The starting design is a 121-residue nanobody set against the phosphopantetheine attachment site domain of a Micromonospora protein.

Target sequence: MTAQLSDQILAVFRVVLKNPSMSAEDDFFESGGDSTAAVDAAAMINQQTGVAVPIAQMFIYPTAEELAEALSSLSA

Starting nanobody: QVQLVESGGGLVQAGGSLRLSCAASGFTLSDYDVWWYRQAPGKEREWVAAIDASLGSTWYADSVKGRFTISRDNAKNTVYLQMNSLKPEDTAVYYCNVASADASSGGKTYWGQGTQVTVSA

In silico complex, binder last:
């Protein structure tokens, strides 16, 4: 479910960026993320959800909402 | 048949070097992001290096930055991890992992069996 995946991605973003107030619409890089943090987040999402996150997708879809939608399309 | 085979692990003294290989068969490795992970006894698996399928950009965990180098040889369908200045805390089973770089392939991921690296003091 895209909404559940978005919540899971958001939880990872909040941990990686140490920002518990972050929303699903907030941009990862505008919220203080750098490219290494993005790679770390991709690895953590994969570990926690079983959904493989292509590294490039972290840069193309930098909000939890957008990334969840993109990754849900992969499983269609 | 899709296969990933890691090799090159072993026992080495601190300060030494090893080169790990991850050879792929049954698919074209350059179409995928390739990750090296490690898992020490009693710890969670952690990534140490990654190479992006798209641009071949590389990233390293802070704990290995400047000591480890990931590289890819497309002609041999193989990814390498050069590990220099090894420390006892680098002791772990090292795994290569292939994750889809392409949305149309369904986000598939593959793991090898792992290769043991042991660094003695």

Numbering runs sequentially along each chain rather than by an antibody scheme. Every structure and every effect on binding described here is inferred by computation, and none is observed in an experiment.

The nanobody lays its tryptophans against a mostly helical surface. Trp35 in CDR1 rests on target Val39, Ala43 and Ile55. Framework Trp47 covers target Val39, Asp40 and Ala43, hydrogen bonding to Asp40. Trp59 in CDR2 hydrogen bonds to target Ser35 and lies against it, along with Val39, Ile55 and Phe59. Asp33 in CDR1 meets target Ile55 and hydrogen bonds to its backbone, while Ala103 in CDR3 reaches target Leu74. All mutations are in the nanobody, and each variant is compared with the baseline, the best design up to that point.

What happens with asparagine in place of Asp52 in CDR2 and tyrosine in place of Gly107 in CDR3? The original residues only graze target Ala56 and Ala52, respectively.

Result: The variant ranks worse. Asn52 settles against target Ile55, and Tyr107 spreads over target Ala52, Pro54, Leu74 and Ser75. The added contact does not explain the decline, though losing glycine's flexibility may carry a cost.

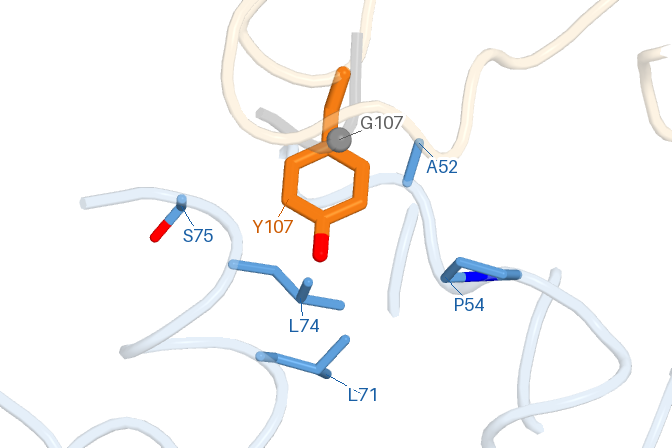
Tyrosine in place of Gly107 near target Ala52, Pro54, Leu74 and Ser75, with the old residue gray, the new one orange and the target blue. In every panel, a dashed line is a polar contact in that particular model; only those that persist from model to model count as bonds in the text.

How does the design fare with tyrosine in place of Trp35 and leucine in place of Ala50? Trp35 sits on target Val39, Ala43 and Ile55, while Ala50 in CDR2 just brushes Val39 and Ile55.

Result: The pair is predicted to be severely damaging. Leu50 presses on target Val39 and Ile55, but Tyr35 makes only glancing contact. Despite gains elsewhere, binder Asp33 stops packing against target Ile55, and Trp59 lets go of target Ser35. A bulkier residue 50 may crowd its neighbours, or tyrosine's hydroxyl may suit this nonpolar patch poorly.

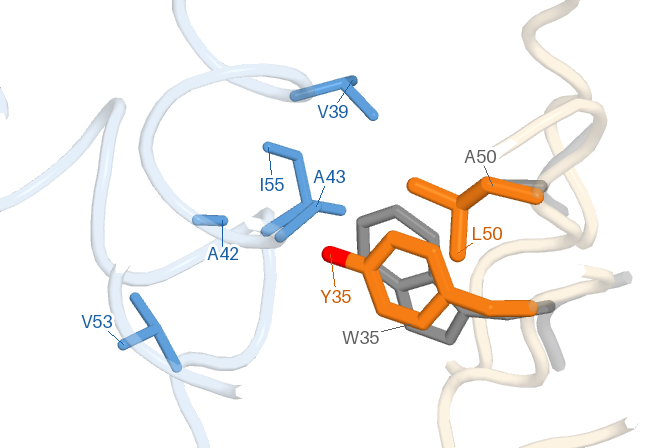
Tyrosine in place of Trp35 and leucine in place of Ala50, with target Val39, Ala43 and Ile55.

What about serine in place of Asp102 and aspartate in place of Gly107, both in CDR3? Asp102 skims target Leu74, and Gly107 skims target Ala52.

Result: This variant ranks below the baseline. Ser102 remains marginal, Asp107 finds no stable partner, and binder Trp47 loses target Ala43. A charge at 107 is plausibly a poor match for the nonpolar surface nearby.

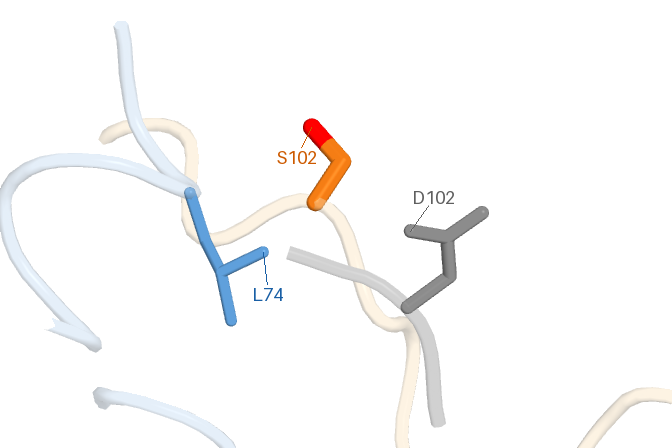
Serine in place of Asp102 beside target Leu74, with the old binder laid onto the new pose.

Suppose CDR3 has valine in place of Ala99 and lysine in place of Ala103: what follows? Ala99 hardly reaches target Ala52, and Ala103 rests on target Leu74.

Result: The combination is predicted to be advantageous and becomes the baseline. Val99 fits against target Ala52 and Pro54, and Lys103 keeps the Leu74 contact. Binder Trp35, Trp59 and Thr109 pick up target Ala42, Thr36 and Ala52, respectively. Valine may fill a small hydrophobic gap, but its contribution cannot be separated from lysine's.

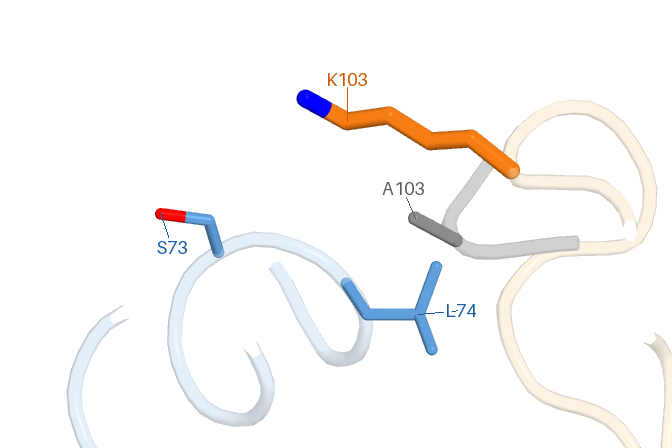
Lysine in place of Ala103, next to target Ser73 and Leu74.

What does lysine in place of Asp52 do on its own? In the current baseline, this CDR2 aspartate lies against target Ile55.

Result: The variant ranks far worse, and no reliable binding arrangement emerges. A long, positive side chain may fit badly beside Ile55, or the aspartate may help hold CDR2 in shape.

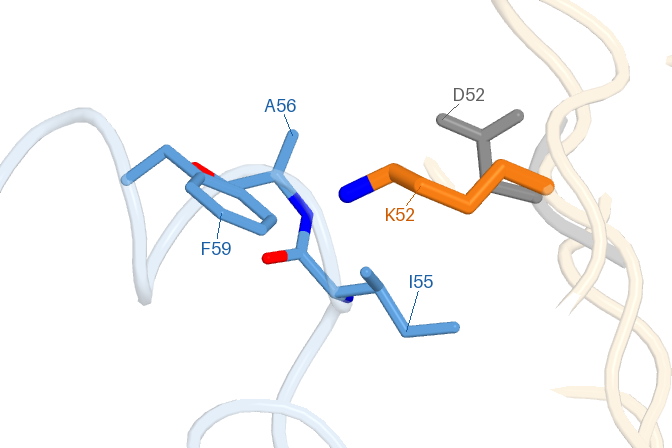
Lysine in place of Asp52 near target Ile55, Ala56 and Phe59, with the variant laid onto the earlier design's pose.

How does CDR3 respond to arginine in place of Val99 and threonine in place of Ser100? Val99 leans on target Ala52 and Pro54, and Ser100 lightly touches Pro54.

Result: Predicted binding suffers badly, and the nanobody cannot be placed with confidence. Arginine is the likelier cause, since it brings bulk and charge to a spot that holds a compact hydrocarbon, although threonine may contribute.

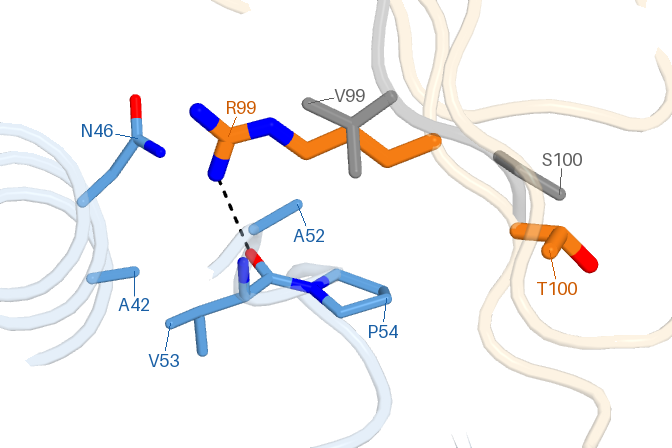
Arginine in place of Val99 and threonine in place of Ser100, with target Asn46, Ala52 and Pro54.

What is the effect of glycine in place of both Ala50 and Ser100? They make only faint contact with target Ile55 and Pro54, respectively.

Result: The ranking drops steeply, and the pose becomes uncertain. So little direct contact is at stake that a structural cause seems likely: glycine may loosen the backbone that positions neighbouring side chains.

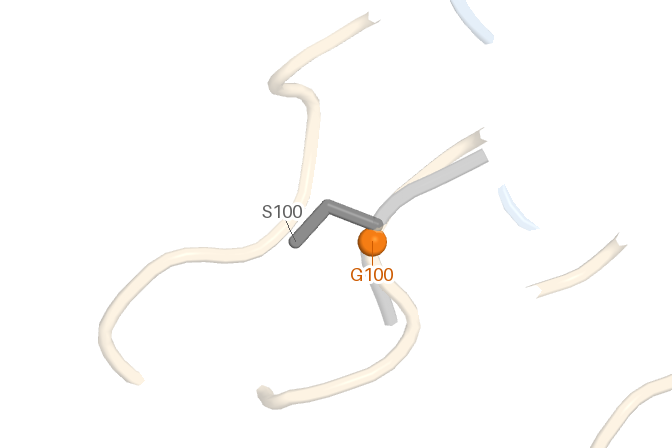
Glycine in place of Ser100, with no target residue close enough to be drawn.

What comes of glutamate in place of Asp33 and leucine in place of Ala101? Asp33 holds target Ile55 through packing and a backbone hydrogen bond, while Ala101 in CDR3 grazes target Pro54.

Result: Together they are predicted to be highly damaging. Glu33 hydrogen bonds to the backbone of target Ile55 and Ala56, and both new residues contact Pro54. However, binder Asp52, Trp59 and Val99 lose target Ile55, Thr36 and Ala52, respectively. The longer side chains may prop the surfaces apart.

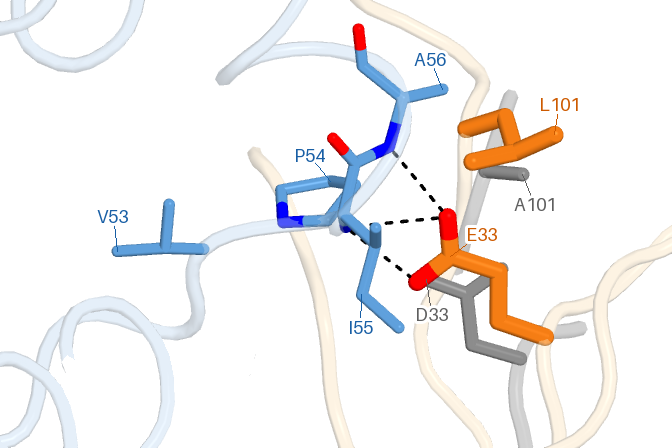
Glutamate in place of Asp33 and leucine in place of Ala101, with target Pro54, Ile55 and Ala56.

Where does a variant with phenylalanine in place of Trp35 and serine in place of Gly106 rank? Trp35 now covers target Val39, Ala42, Ala43 and Ile55, and Gly106 in CDR3 scarcely meets target Leu74.

Result: It ranks better, and both mutations join the baseline. Phe35 keeps target Ala43 and Ile55, while Ser106 rests on Leu74. In the framework, Tyr37 packs against target Ala43 and hydrogen bonds to its backbone, and Arg45 gains a backbone hydrogen bond with target Gln47. Binder Trp47 gives up its bond to target Asp40, and Asp52 eases off target Ile55. The smaller ring may let the framework approach the helix, though this pair alone cannot assign the credit.

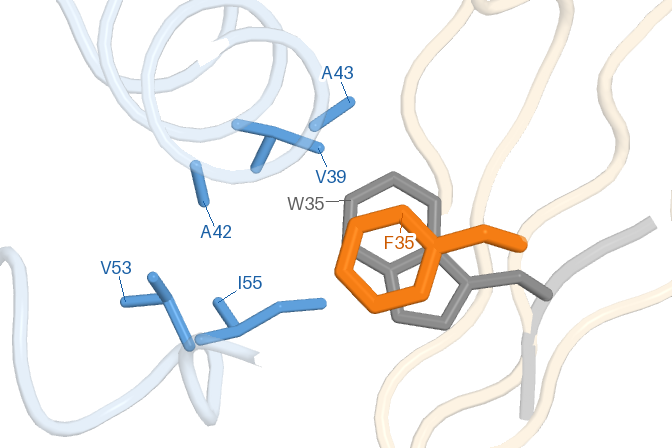
Phenylalanine in place of Trp35, among target Val39, Ala42, Ala43 and Ile55.

What if there is threonine in place of Asp52 and glycine in place of Ser105? Asp52 now only brushes target Ile55, and Ser105 in CDR3 has no consistent target contact.

Result: The variant ranks much worse and yields no dependable pose. The original contacts do not account for this. Since asparagine and lysine at 52 also appear in poorer variants, the aspartate may support the loop's shape, though added flexibility at 105 could matter too.

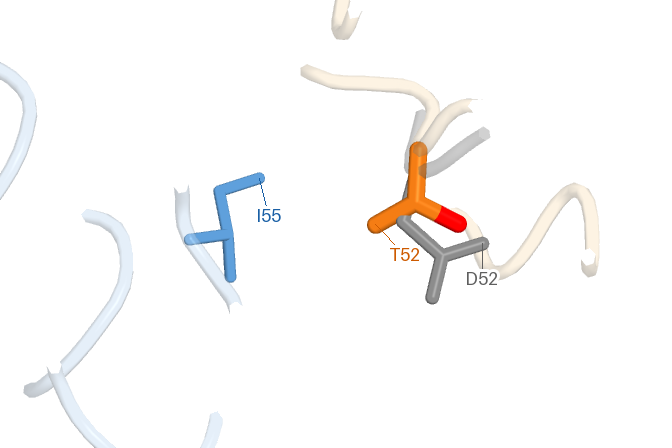
Threonine in place of Asp52, beside target Ile55.

How do methionine in place of Trp59 and tryptophan in place of Gly107 affect the design? Trp59 hydrogen bonds to target Ser35 and spans Ser35, Thr36, Val39 and Ile55. Gly107 skirts target Ala52, Pro54 and Leu74.

Result: The predicted damage is large, and the complex has no well-defined arrangement. Methionine lacks tryptophan's broad face and its hydrogen-bonding NH, which probably costs an anchor. The large ring at 107 may add to the problem.

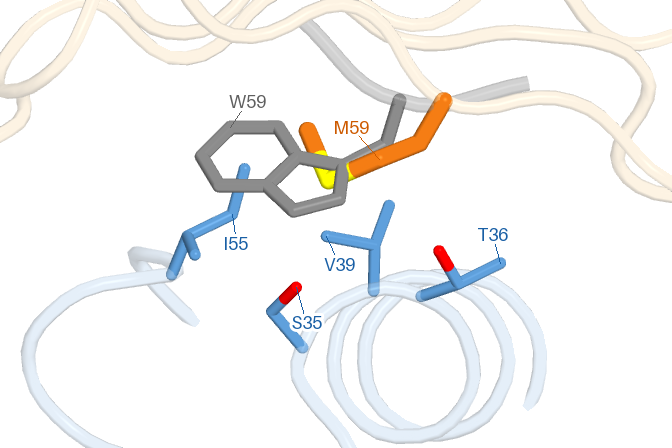
Methionine in place of Trp59, with target Ser35, Thr36, Val39 and Ile55.

What happens with leucine in place of Ala50 and alanine in place of Gly107? Ala50 just reaches target Val39 and Ile55, and Gly107 remains at the edge of target Ala52, Pro54 and Leu74.

Result: This variant falls far below the baseline, with no trustworthy placement. Leucine at 50 again accompanies a large decline, which is consistent with crowding. Yet even alanine could be disruptive if position 107 needs a backbone conformation that favors glycine.

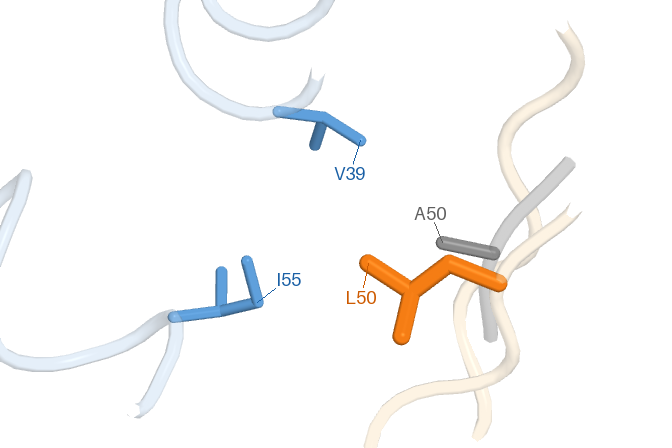
Leucine in place of Ala50, near target Val39 and Ile55.

What follows from proline in place of Ser100 and glycine in place of Ser106? Ser100 grazes target Pro54, while Ser106 lies against target Leu74.

Result: The pair ranks worse. Pro100 still only grazes target Pro54, and Gly106 has no lasting contact. Losing the hold on Leu74 is a plausible cause, but proline's backbone constraint may also distort CDR3.

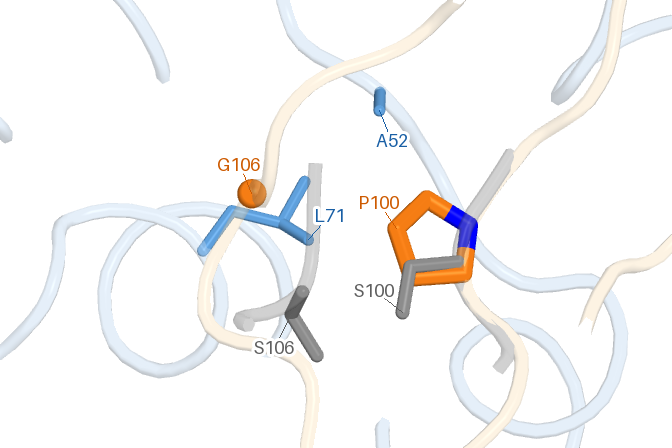
Glycine in place of Ser106 and proline in place of Ser100 near target Ala52 and Leu71, with the old binder laid onto the new pose.

What does serine in place of Asp31 change? This CDR1 aspartate makes no regular contact with the target.

Result: The mutation is predicted to be advantageous and is carried forward. Ser31 makes no regular contact either, so contacts do not explain the gain. Removing a negative charge might help against this acidic target, but that is conjecture.

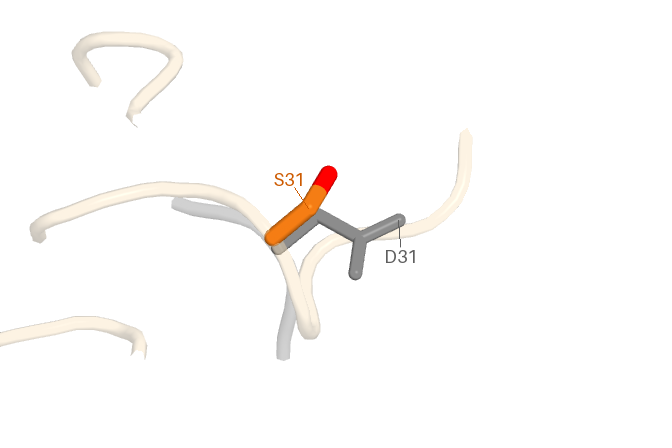
Serine in place of Asp31, with no target residue near enough to be drawn.

How does tryptophan in place of Phe35 compare with the baseline? The phenylalanine sits on target Ala43 and Ile55.

Result: Restoring tryptophan ranks worse. Its ring adds target Val39 and Ala42, binder Trp47 regains its bond to target Asp40, and Asp52 returns to target Ile55. But binder Tyr37 loses both its packing and its hydrogen bond with target Ala43, and Trp47 leaves target Thr36. This single mutation isolates a preference for phenylalanine, probably because it leaves room for Tyr37.

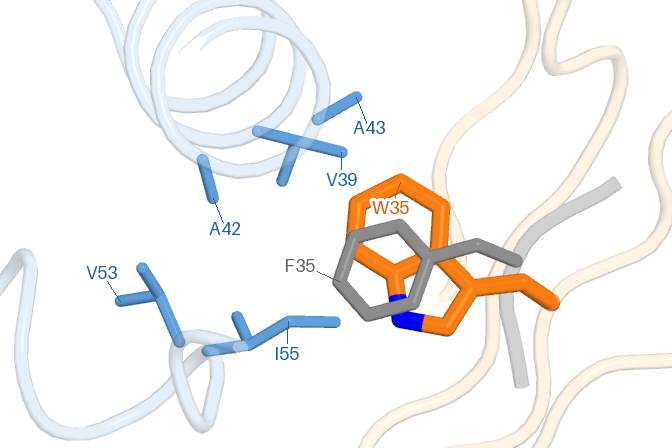
Tryptophan in place of Phe35, among target Val39, Ala42, Ala43 and Ile55.

What is the effect of isoleucine in place of Ala50 and tyrosine in place of Gly107? Ala50 lightly touches target Val39 and Ile55, as Gly107 does target Ala52, Pro54 and Leu74.

Result: The variant is predicted to bind far less well. Ile50 meets target Val39, and Tyr107 lies on target Pro54, Leu71 and Leu74. Binder Trp47 bonds to target Asp40 and Lys103 contacts target Leu74, but Arg45 loses its bond with target Gln47. Extra bulk at either position may shift the framework away from a better seat.

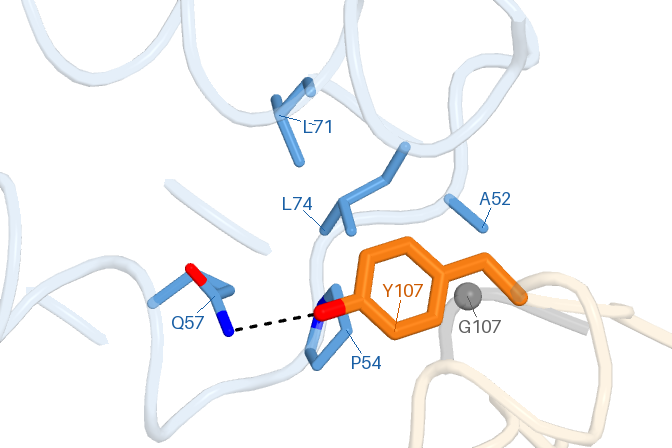
Tyrosine in place of Gly107, with target Ala52, Pro54, Leu71 and Leu74.

The best design overall carries Ser31, Phe35, Val99, Lys103 and Ser106. It ranks far better than the start, and its interface is predicted with confidence.

Final nanobody: QVQLVESGGGLVQAGGSLRLSCAASGFTLSSYDVFWYRQAPGKEREWVAAIDASLGSTWYADSVKGRFTISRDNAKNTVYLQMNSLKPEDTAVYYCNVVSADKSSSGKTYWGQGTQVTVSA

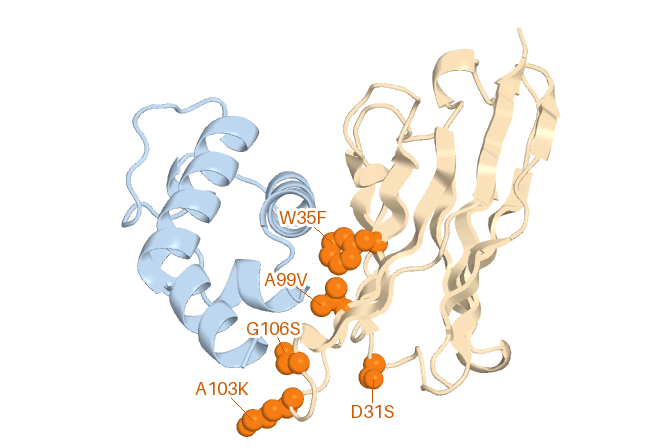
The whole final complex, with the target pale blue, the binder pale orange and side chains that differ from the start as orange spheres.

The predictions favor an aromatic surface over the target's helical face. Binder Trp59 covers target Ser35, Thr36, Val39 and Ile55 and hydrogen bonds to Ser35, while Trp47 spans target Thr36, Val39, Asp40 and Ala43. Phenylalanine suits binder position 35, contacting target Ala43 and Ile55 while Tyr37 bonds to the Ala43 backbone. Binder Asp33, Arg45 and Asn97 supply hydrogen bonds to target Ile55, Gln47 and Asn46, respectively. Around the target's Ala52 and Pro54 loop and its Leu74, the favored designs use compact side chains: Val99, Thr109 and Ser106. Away from the contacts, serine is preferred to aspartate at binder position 31.

The predictions also favor keeping binder Ala50, Asp52, Ser100 and Gly107, and avoiding long side chains at 33, 99 and 101. Apart from lysine at 52, those warnings rest on paired mutations, so individual blame is uncertain. Throughout, a larger side chain that gains contacts of its own is no guarantee of better predicted binding, particularly when its neighbours lose theirs.